User: The target is the acid stress chaperone HdeA from Rhodobacterales.

Target sequence: MKLVASAALALALTAPQAIAEDLAPDAWVSEASCADVVHRIKNPMDKTGISSPMTALAYVGAIFGYIEGYRAAQDLAITPDEFKKDVLGRCANMPEIPFKTSVEQAASDPA

Starting minibinder sequence: RRRRRRRSSSEARRRAYQVGYYFKIGFIILIKKLRGDLSDEDRPILRRFLRRVASNPDLRSAFAAMVAAVLALL

The predicted pose of the binder on its target:
């Protein structure tokens, strides 16, 4: 289980989450497929298998933050909104690839 | 392989992961505030989050994108 290795910063914040049985949203992003991401975006309040609607929204936040963080880290000229749309469009077209791969593809093959 | 001024894909992924964590916190906190559900335990988290955003100009634009995304969900 590599989820615990990613939690060092989360431990410092004492955030009110019951993550023992659930993947933390930030750790989940590192392993999510594009299908998982599209499903989460289309169903932002769906708490099936998640402890609360607030945790479900946290997943959406982690996805959008990852996209913006990658854009900023690579100093891309594309706007935040256009980059997000490009990534999510790639995910819709290639649901089987890892989400993080779609982000890297969008960054290296700008629209 | 030693990094200098450029970010490799792995370094960019690590940075993206960290910003994702801040967006995760920001989504929870902003939605709670808009709904009037912000607890006493949440206030230090919100205060620390806002201080981090205010002290870094790059995070200011990321914050604006986060706010826009939250509002689009409503």

Reply: Every structure and every effect on binding described here comes from computation, not experiment.

User: Classify the predicted effect on binding of changing binder lysine 24 to leucine and leucine 73 to arginine.

Reply: Greatly decreased. In the starting design, Lys24 forms a salt bridge with target Asp26, and Leu73 rests on target Pro44. The variant cannot be placed reliably. Losing the charge pair is a plausible cause, but neither substitution is tested alone.

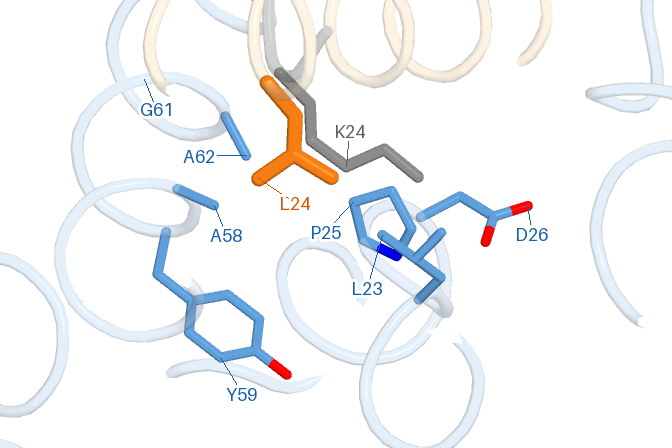
Lysine 24 to leucine, with the old side chain gray, the new one orange, and target residues including Pro25, Asp26 and Ala58 blue. In every panel, a dashed line is a polar contact in that particular model; the description keeps to bonds found in a majority of the models.

User: If arginine 13 to lysine and alanine 62 to arginine are made instead, does predicted binding suffer?

Reply: Yes, severely. Binder Arg13 pairs with target Glu104, while binder Ala62 only grazes target Glu68. No dependable complex emerges, so a disturbed salt bridge and the added bulk at 62 remain only possible explanations.

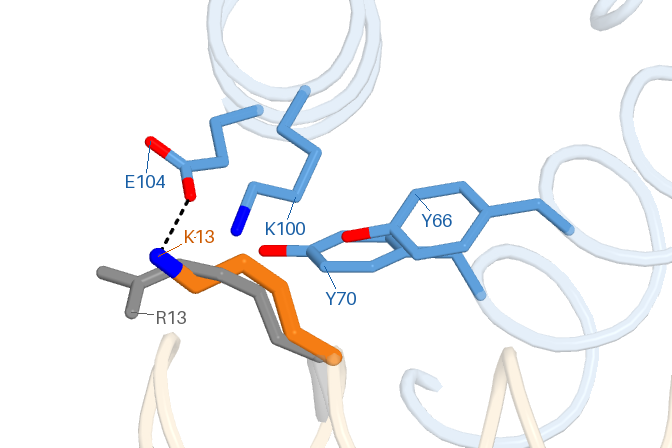
Arginine 13 to lysine, near target Tyr66, Tyr70, Lys100 and Glu104.

User: With phenylalanine 23 to tyrosine and isoleucine 25 to valine, is the design expected to bind less or more avidly than the template, the best design so far?

Reply: Less avidly. Tyr23 keeps the old ring's contacts with target Gly61, Phe64 and Gly65 but loses Glu68. The binder shifts: Val25 and Tyr21 gain target Leu23 and Pro25 respectively, while Lys32 leaves target Met54. A hydroxyl may suit this glycine-lined surface poorly, though valine could also be responsible.

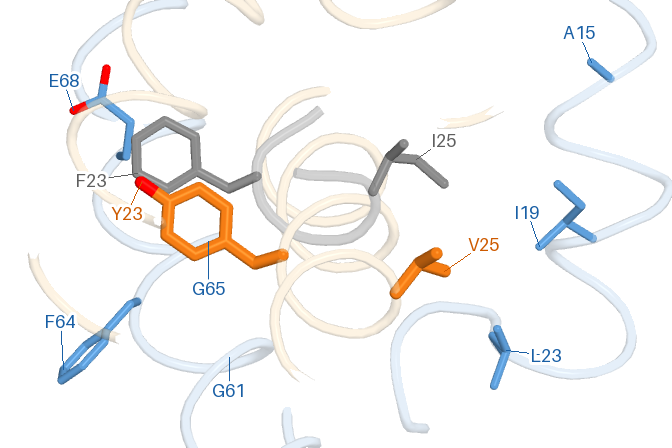
Phenylalanine 23 to tyrosine and isoleucine 25 to valine, with target Leu23, Gly61, Phe64 and Gly65.

User: How do the predictions classify arginine 13 to leucine, tyrosine 17 to leucine and alanine 62 to lysine?

Reply: Predicted binding is greatly decreased. Leucine cannot replace Arg13's salt bridge to target Glu104, the ring touching target Ser30 is removed, and position 62 grows beside target Glu68. Without a trustworthy structure, these effects cannot be untangled.

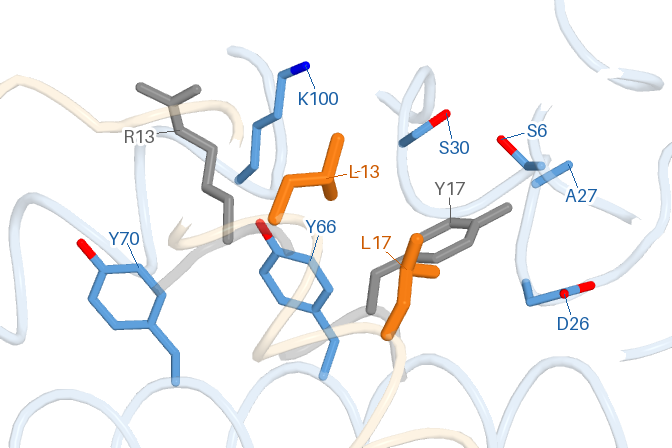
Tyrosine 17 to leucine and arginine 13 to leucine, overlaid on the earlier pose near target Ser30, Tyr66 and Tyr70.

User: Would modelled binding suffer from arginine 3 to tyrosine, aspartate 58 to glutamate and leucine 73 to lysine?

Reply: No, it improves, and this becomes the template. Unlike the shorter aspartate, Glu58 reaches target Arg71 for a salt bridge, although it also nears the target's like-charged Glu68. Lys73 merely brushes target Ile41, whereas leucine lies against Pro44, and position 3 still has no lasting contact. In the shifted pose, binder Met66 gains target Gly61 and Phe64, while Phe27 trades target Val60 and Phe64 for Leu57. Both the bridge and the repacking may contribute.

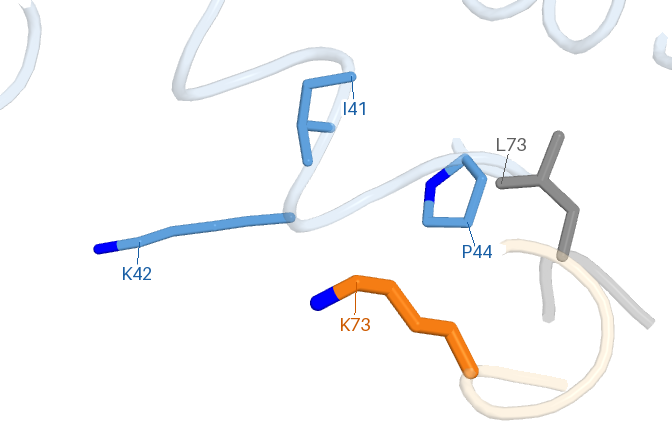
Leucine 73 to lysine near target Ile41, Lys42 and Pro44, with the old binder overlaid on the new pose.

User: Is a variant with alanine 16 to tryptophan and glycine 20 to phenylalanine predicted to bind less or more avidly?

Reply: Far less avidly. In the template, Ala16 sits against target Tyr66 and Tyr70, and Gly20 skims target Gly61, Ala62, Gly65 and Tyr66. The variant has no reliable placement. Two large rings probably cannot fit where the helices approach so closely.

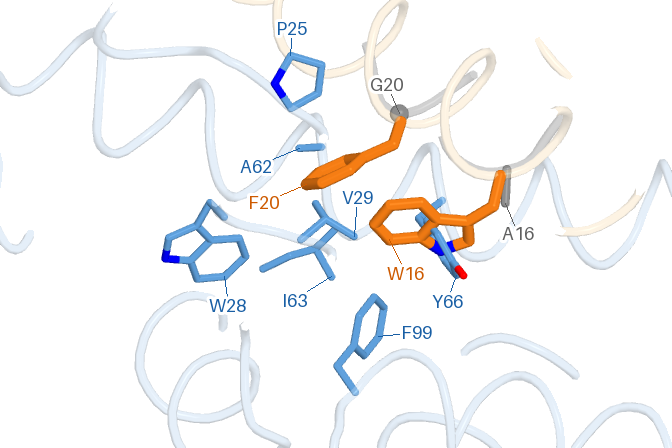
Alanine 16 to tryptophan and glycine 20 to phenylalanine, overlaid on the earlier pose near target Trp28, Ala62 and Tyr66.

User: Classify the computed effect on binding of tyrosine 17 to leucine with phenylalanine 27 to leucine.

Reply: Increased, so both substitutions are carried forward. The pose moves, yet position 17 still meets target Tyr66, and position 27 keeps target Leu57 while losing Gly61. Smaller nonpolar side chains may let the first helix settle better, but no new contact explains the gain.

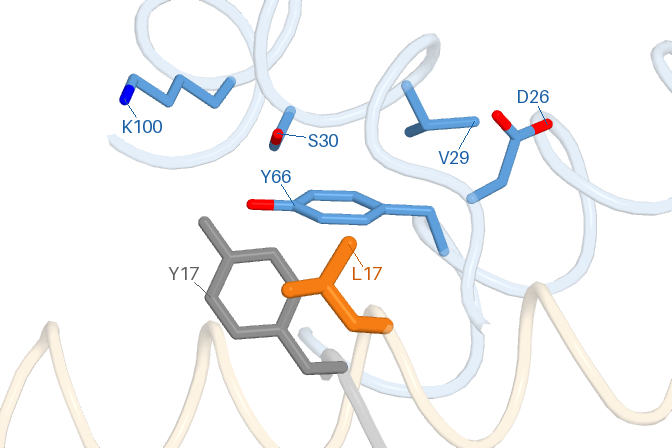
Tyrosine 17 to leucine, beside target Val29, Ser30 and Tyr66.

User: If the next step is serine 9 to arginine and lysine 73 to leucine, does predicted binding suffer?

Reply: No, it improves, and both enter the template. Ser9 only grazes target Tyr70 and Gln74, whereas Arg9 lies against target Glu104. Position 73 moves from target Lys42 and Pro44 to Ile41 and Phe64, a nonpolar patch that should suit leucine. The binder also shifts, bringing its Ala69 onto target Phe64 and its Glu58 away from target Glu68. Either substitution could drive the gain.

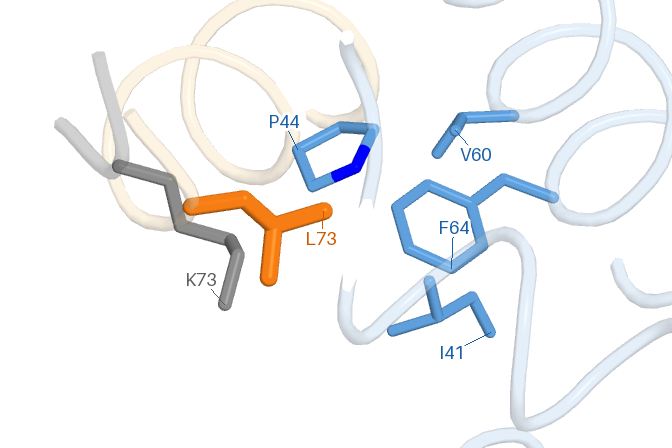
Lysine 73 to leucine near target Ile41, Pro44 and Phe64, with the old binder overlaid on the new pose.

User: Do arginine 6 to proline, arginine 7 to leucine and methionine 66 to leucine give less or more avid modelled binding?

Reply: Less avid. Position 6 trades target Asp75 for Gln74, and Leu7 keeps arginine's contacts while adding a backbone hydrogen bond to target Ala73. Leu66 holds target Phe64 but loses Gly61. Binder Ala69, Val70 and Leu73 all leave Phe64, although Phe23 gains it. This loosening of the third helix may explain the decline.

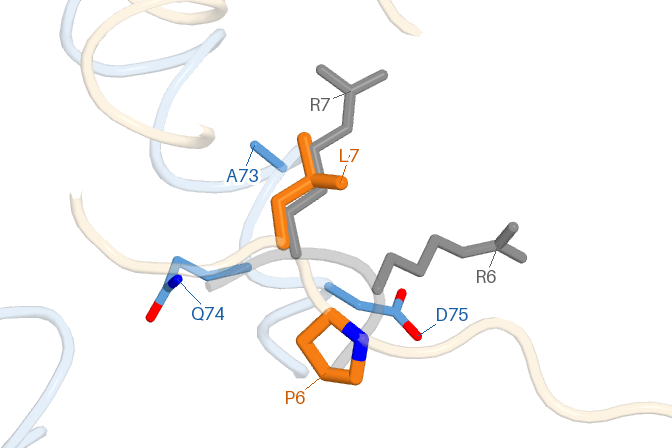
Arginine 7 to leucine and arginine 6 to proline, beside target Ala73, Gln74 and Asp75.

User: Classify the expected effect on binding of arginine 6 to proline with arginine 15 to valine.

Reply: Essentially unchanged, so the template stays. Pro6 gives up target Asp75 and just brushes Ala73, while Val15 rests on Ala73 as arginine does. Binder Phe23 loses target Gly61 as the pose shifts. Neither positive charge appears essential.

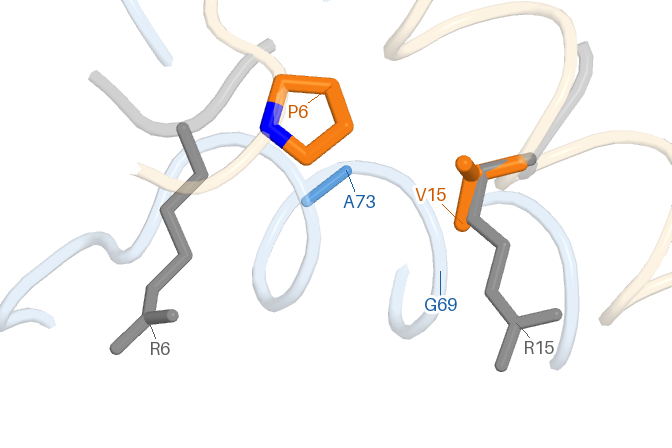
Arginine 15 to valine and arginine 6 to proline near target Gly69 and Ala73, with the old binder overlaid on the new pose.

User: Would predicted binding suffer from arginine 7 to leucine and arginine 13 to glutamate?

Reply: No, it holds about steady, and neither is kept. Position 7 hydrogen-bonds to target Gln74 through its backbone, which leucine can also do. Glu13 loses the salt bridge to target Glu104 and sits near that like charge, but pairs with target Lys100, which may compensate. With Pro6 and Leu7 each tolerated in separate steps, Leu66 becomes the likelier cause of the earlier decline.

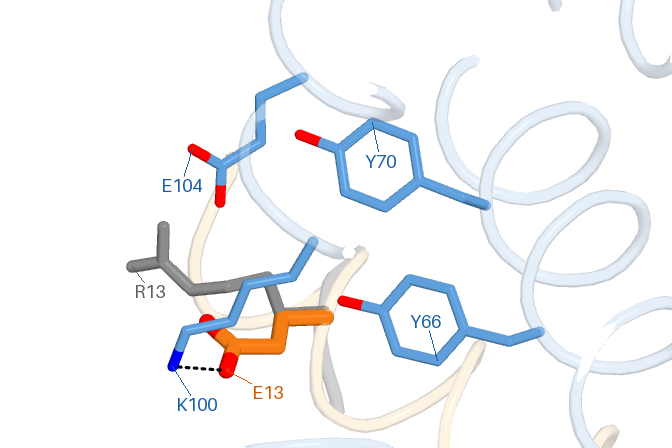
Arginine 13 to glutamate, with target Tyr66, Tyr70, Lys100 and Glu104.

User: With leucine 17 to tyrosine, serine 39 to phenylalanine and glutamate 41 to isoleucine, is computed binding less or more avid?

Reply: Far less avid. The pose shifts, but Tyr17 touches target Ser30 and Tyr66 just as leucine does, and loop positions 39 and 41 have no stable contact before or after. The contacts do not explain the drop, though it agrees with the earlier hint that position 17 prefers leucine.

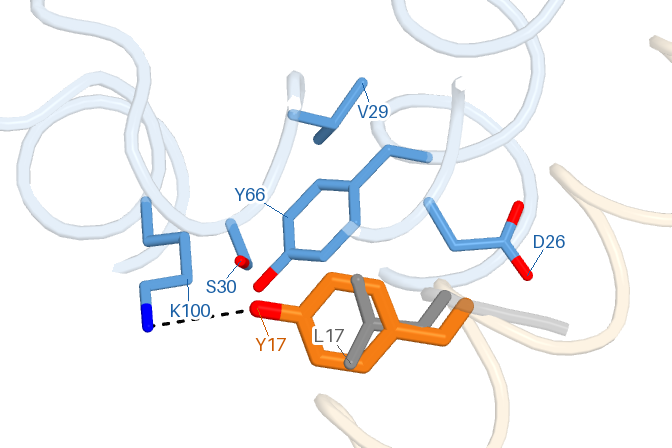
Leucine 17 to tyrosine, near target Asp26, Ser30 and Tyr66.

User: Classify the predicted effect on binding of arginine 13 to leucine and glutamate 41 to valine.

Reply: Greatly decreased. Leu13 lies against target Tyr66 and Tyr70 but forfeits the bridge to Glu104, and binder Leu17, Lys24 and Leu27 each lose a contact. Unlike glutamate, leucine cannot find another charged partner, which may be the cost. Position 41 stays clear of the target, but an indirect effect is possible.

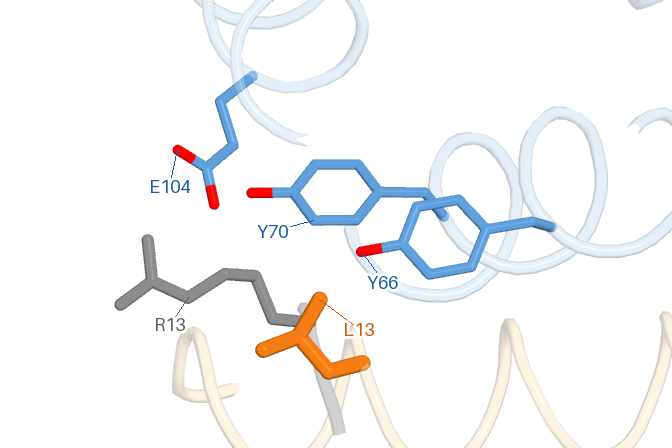
Arginine 13 to leucine, among target Tyr66, Tyr70 and Glu104.

User: If aspartate 42 to glutamine, arginine 43 to lysine and leucine 46 to isoleucine are made, does modelled binding suffer?

Reply: Yes, badly. Of these second-helix residues, only Asp42 even grazes the target, at Ile19, and none of the replacements makes a lasting contact. The interface offers no clear explanation; the substitutions might disturb the binder's own fold.

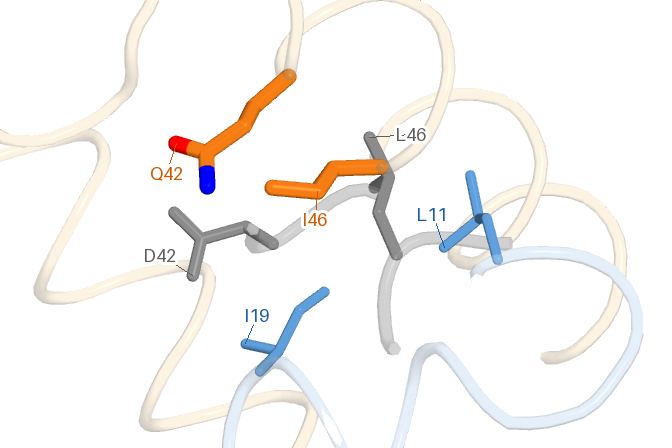
Aspartate 42 to glutamine and leucine 46 to isoleucine near target Leu11 and Ile19, with the old binder overlaid on the new pose.

User: Is a variant with leucine 17 to histidine, isoleucine 29 to tyrosine and aspartate 40 to isoleucine expected to bind less or more avidly?

Reply: Much less avidly. His17 keeps target Ser30 and Tyr66 and adds Pro25, while positions 29 and 40 remain off the interface. As the binder moves, its Arg9, Leu73 and Leu74 lose target Glu104, Phe64 and Pro44 respectively. A polar ring at 17 may unseat it, but the other substitutions could too.

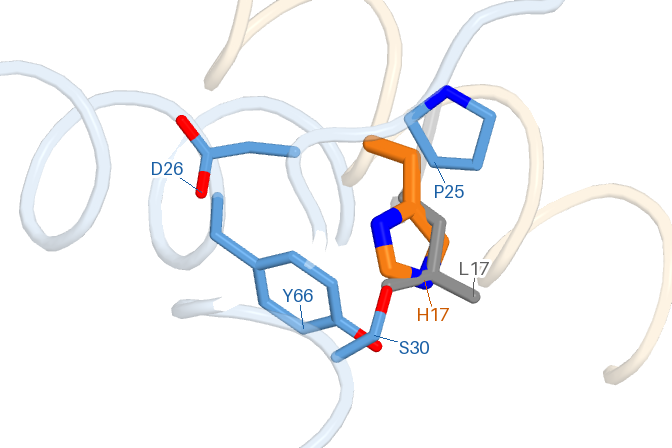
Leucine 17 to histidine, with target Pro25, Asp26, Ser30 and Tyr66.

User: Classify the computed effect on binding of isoleucine 28 to leucine and aspartate 42 to tyrosine.

Reply: About unchanged, and the template stays. Leu28 keeps target Met54 and exchanges Ala58 for Asp22. Whereas Asp42 hardly reaches the target, Tyr42 hydrogen-bonds to its Asp22 and rests on its Leu23. Binder Arg35 replaces Lys32 against Met54. The new contacts bring no clear net gain.

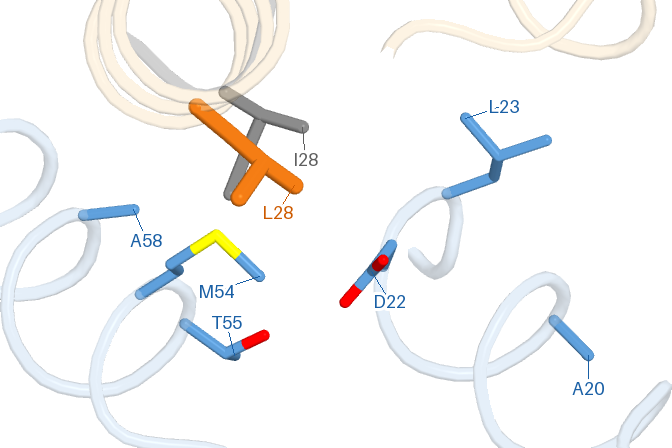
Isoleucine 28 to leucine, near target Asp22, Met54 and Ala58.

User: Would predicted binding suffer from lysine 32 to threonine and alanine 69 to tyrosine?

Reply: Yes, sharply. The shorter Thr32 scarcely reaches target Met54, which lysine lies against. Tyr69 still meets target Phe64, but binder Val70 and Leu73 lose it, and Leu73 also leaves target Ile41. The large ring probably crowds its neighbors off this patch, though the loss at 32 may contribute.

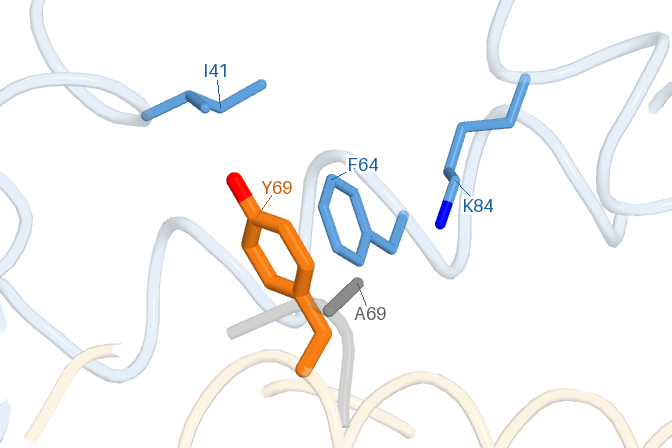
Alanine 69 to tyrosine, beside target Ile41, Phe64 and Lys84.

User: Which design is best overall, and what does this target want from a binder?

Reply: The current template is best, with far better predicted binding than the start. It carries arginine 3 to tyrosine, serine 9 to arginine, tyrosine 17 to leucine, phenylalanine 27 to leucine and aspartate 58 to glutamate, with leucine restored at 73.

Final sequence: RRYRRRRSRSEARRRALQVGYYFKIGLIILIKKLRGDLSDEDRPILRRFLRRVASNPELRSAFAAMVAAVLALL

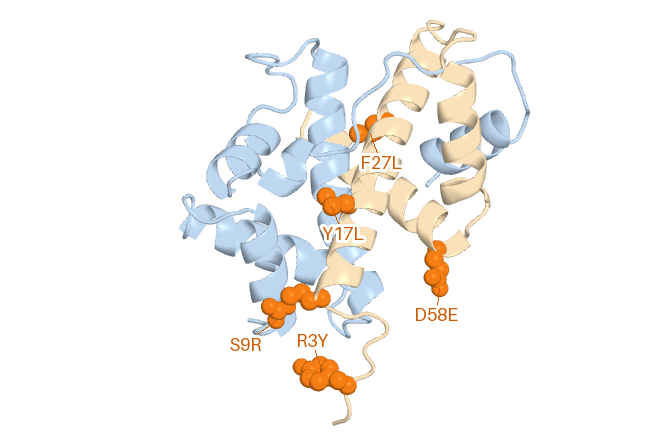
The final complex, with the target pale blue, the binder pale orange and side chains that differ from the start as orange spheres.

The predictions favor a first helix lying close along the target from Met54 to Gln74, with small residues at binder positions 16 and 20, leucine at 17 and 27, phenylalanine at 23 and nonpolar side chains at 28 and 31. They also favor salt bridges from binder Lys24 to target Asp26 and from position 13 to target Glu104 or Lys100. On the third helix, they favor Met66, a small Ala69, Val70 and Leu73 gathered around target Phe64.

They disfavor rings at 16, 17, 20 and 69, leucine in place of the charges at 13 and 24, and nonpolar replacements in the loop at 39 to 41. Because every step combines substitutions, each of these preferences remains an inference.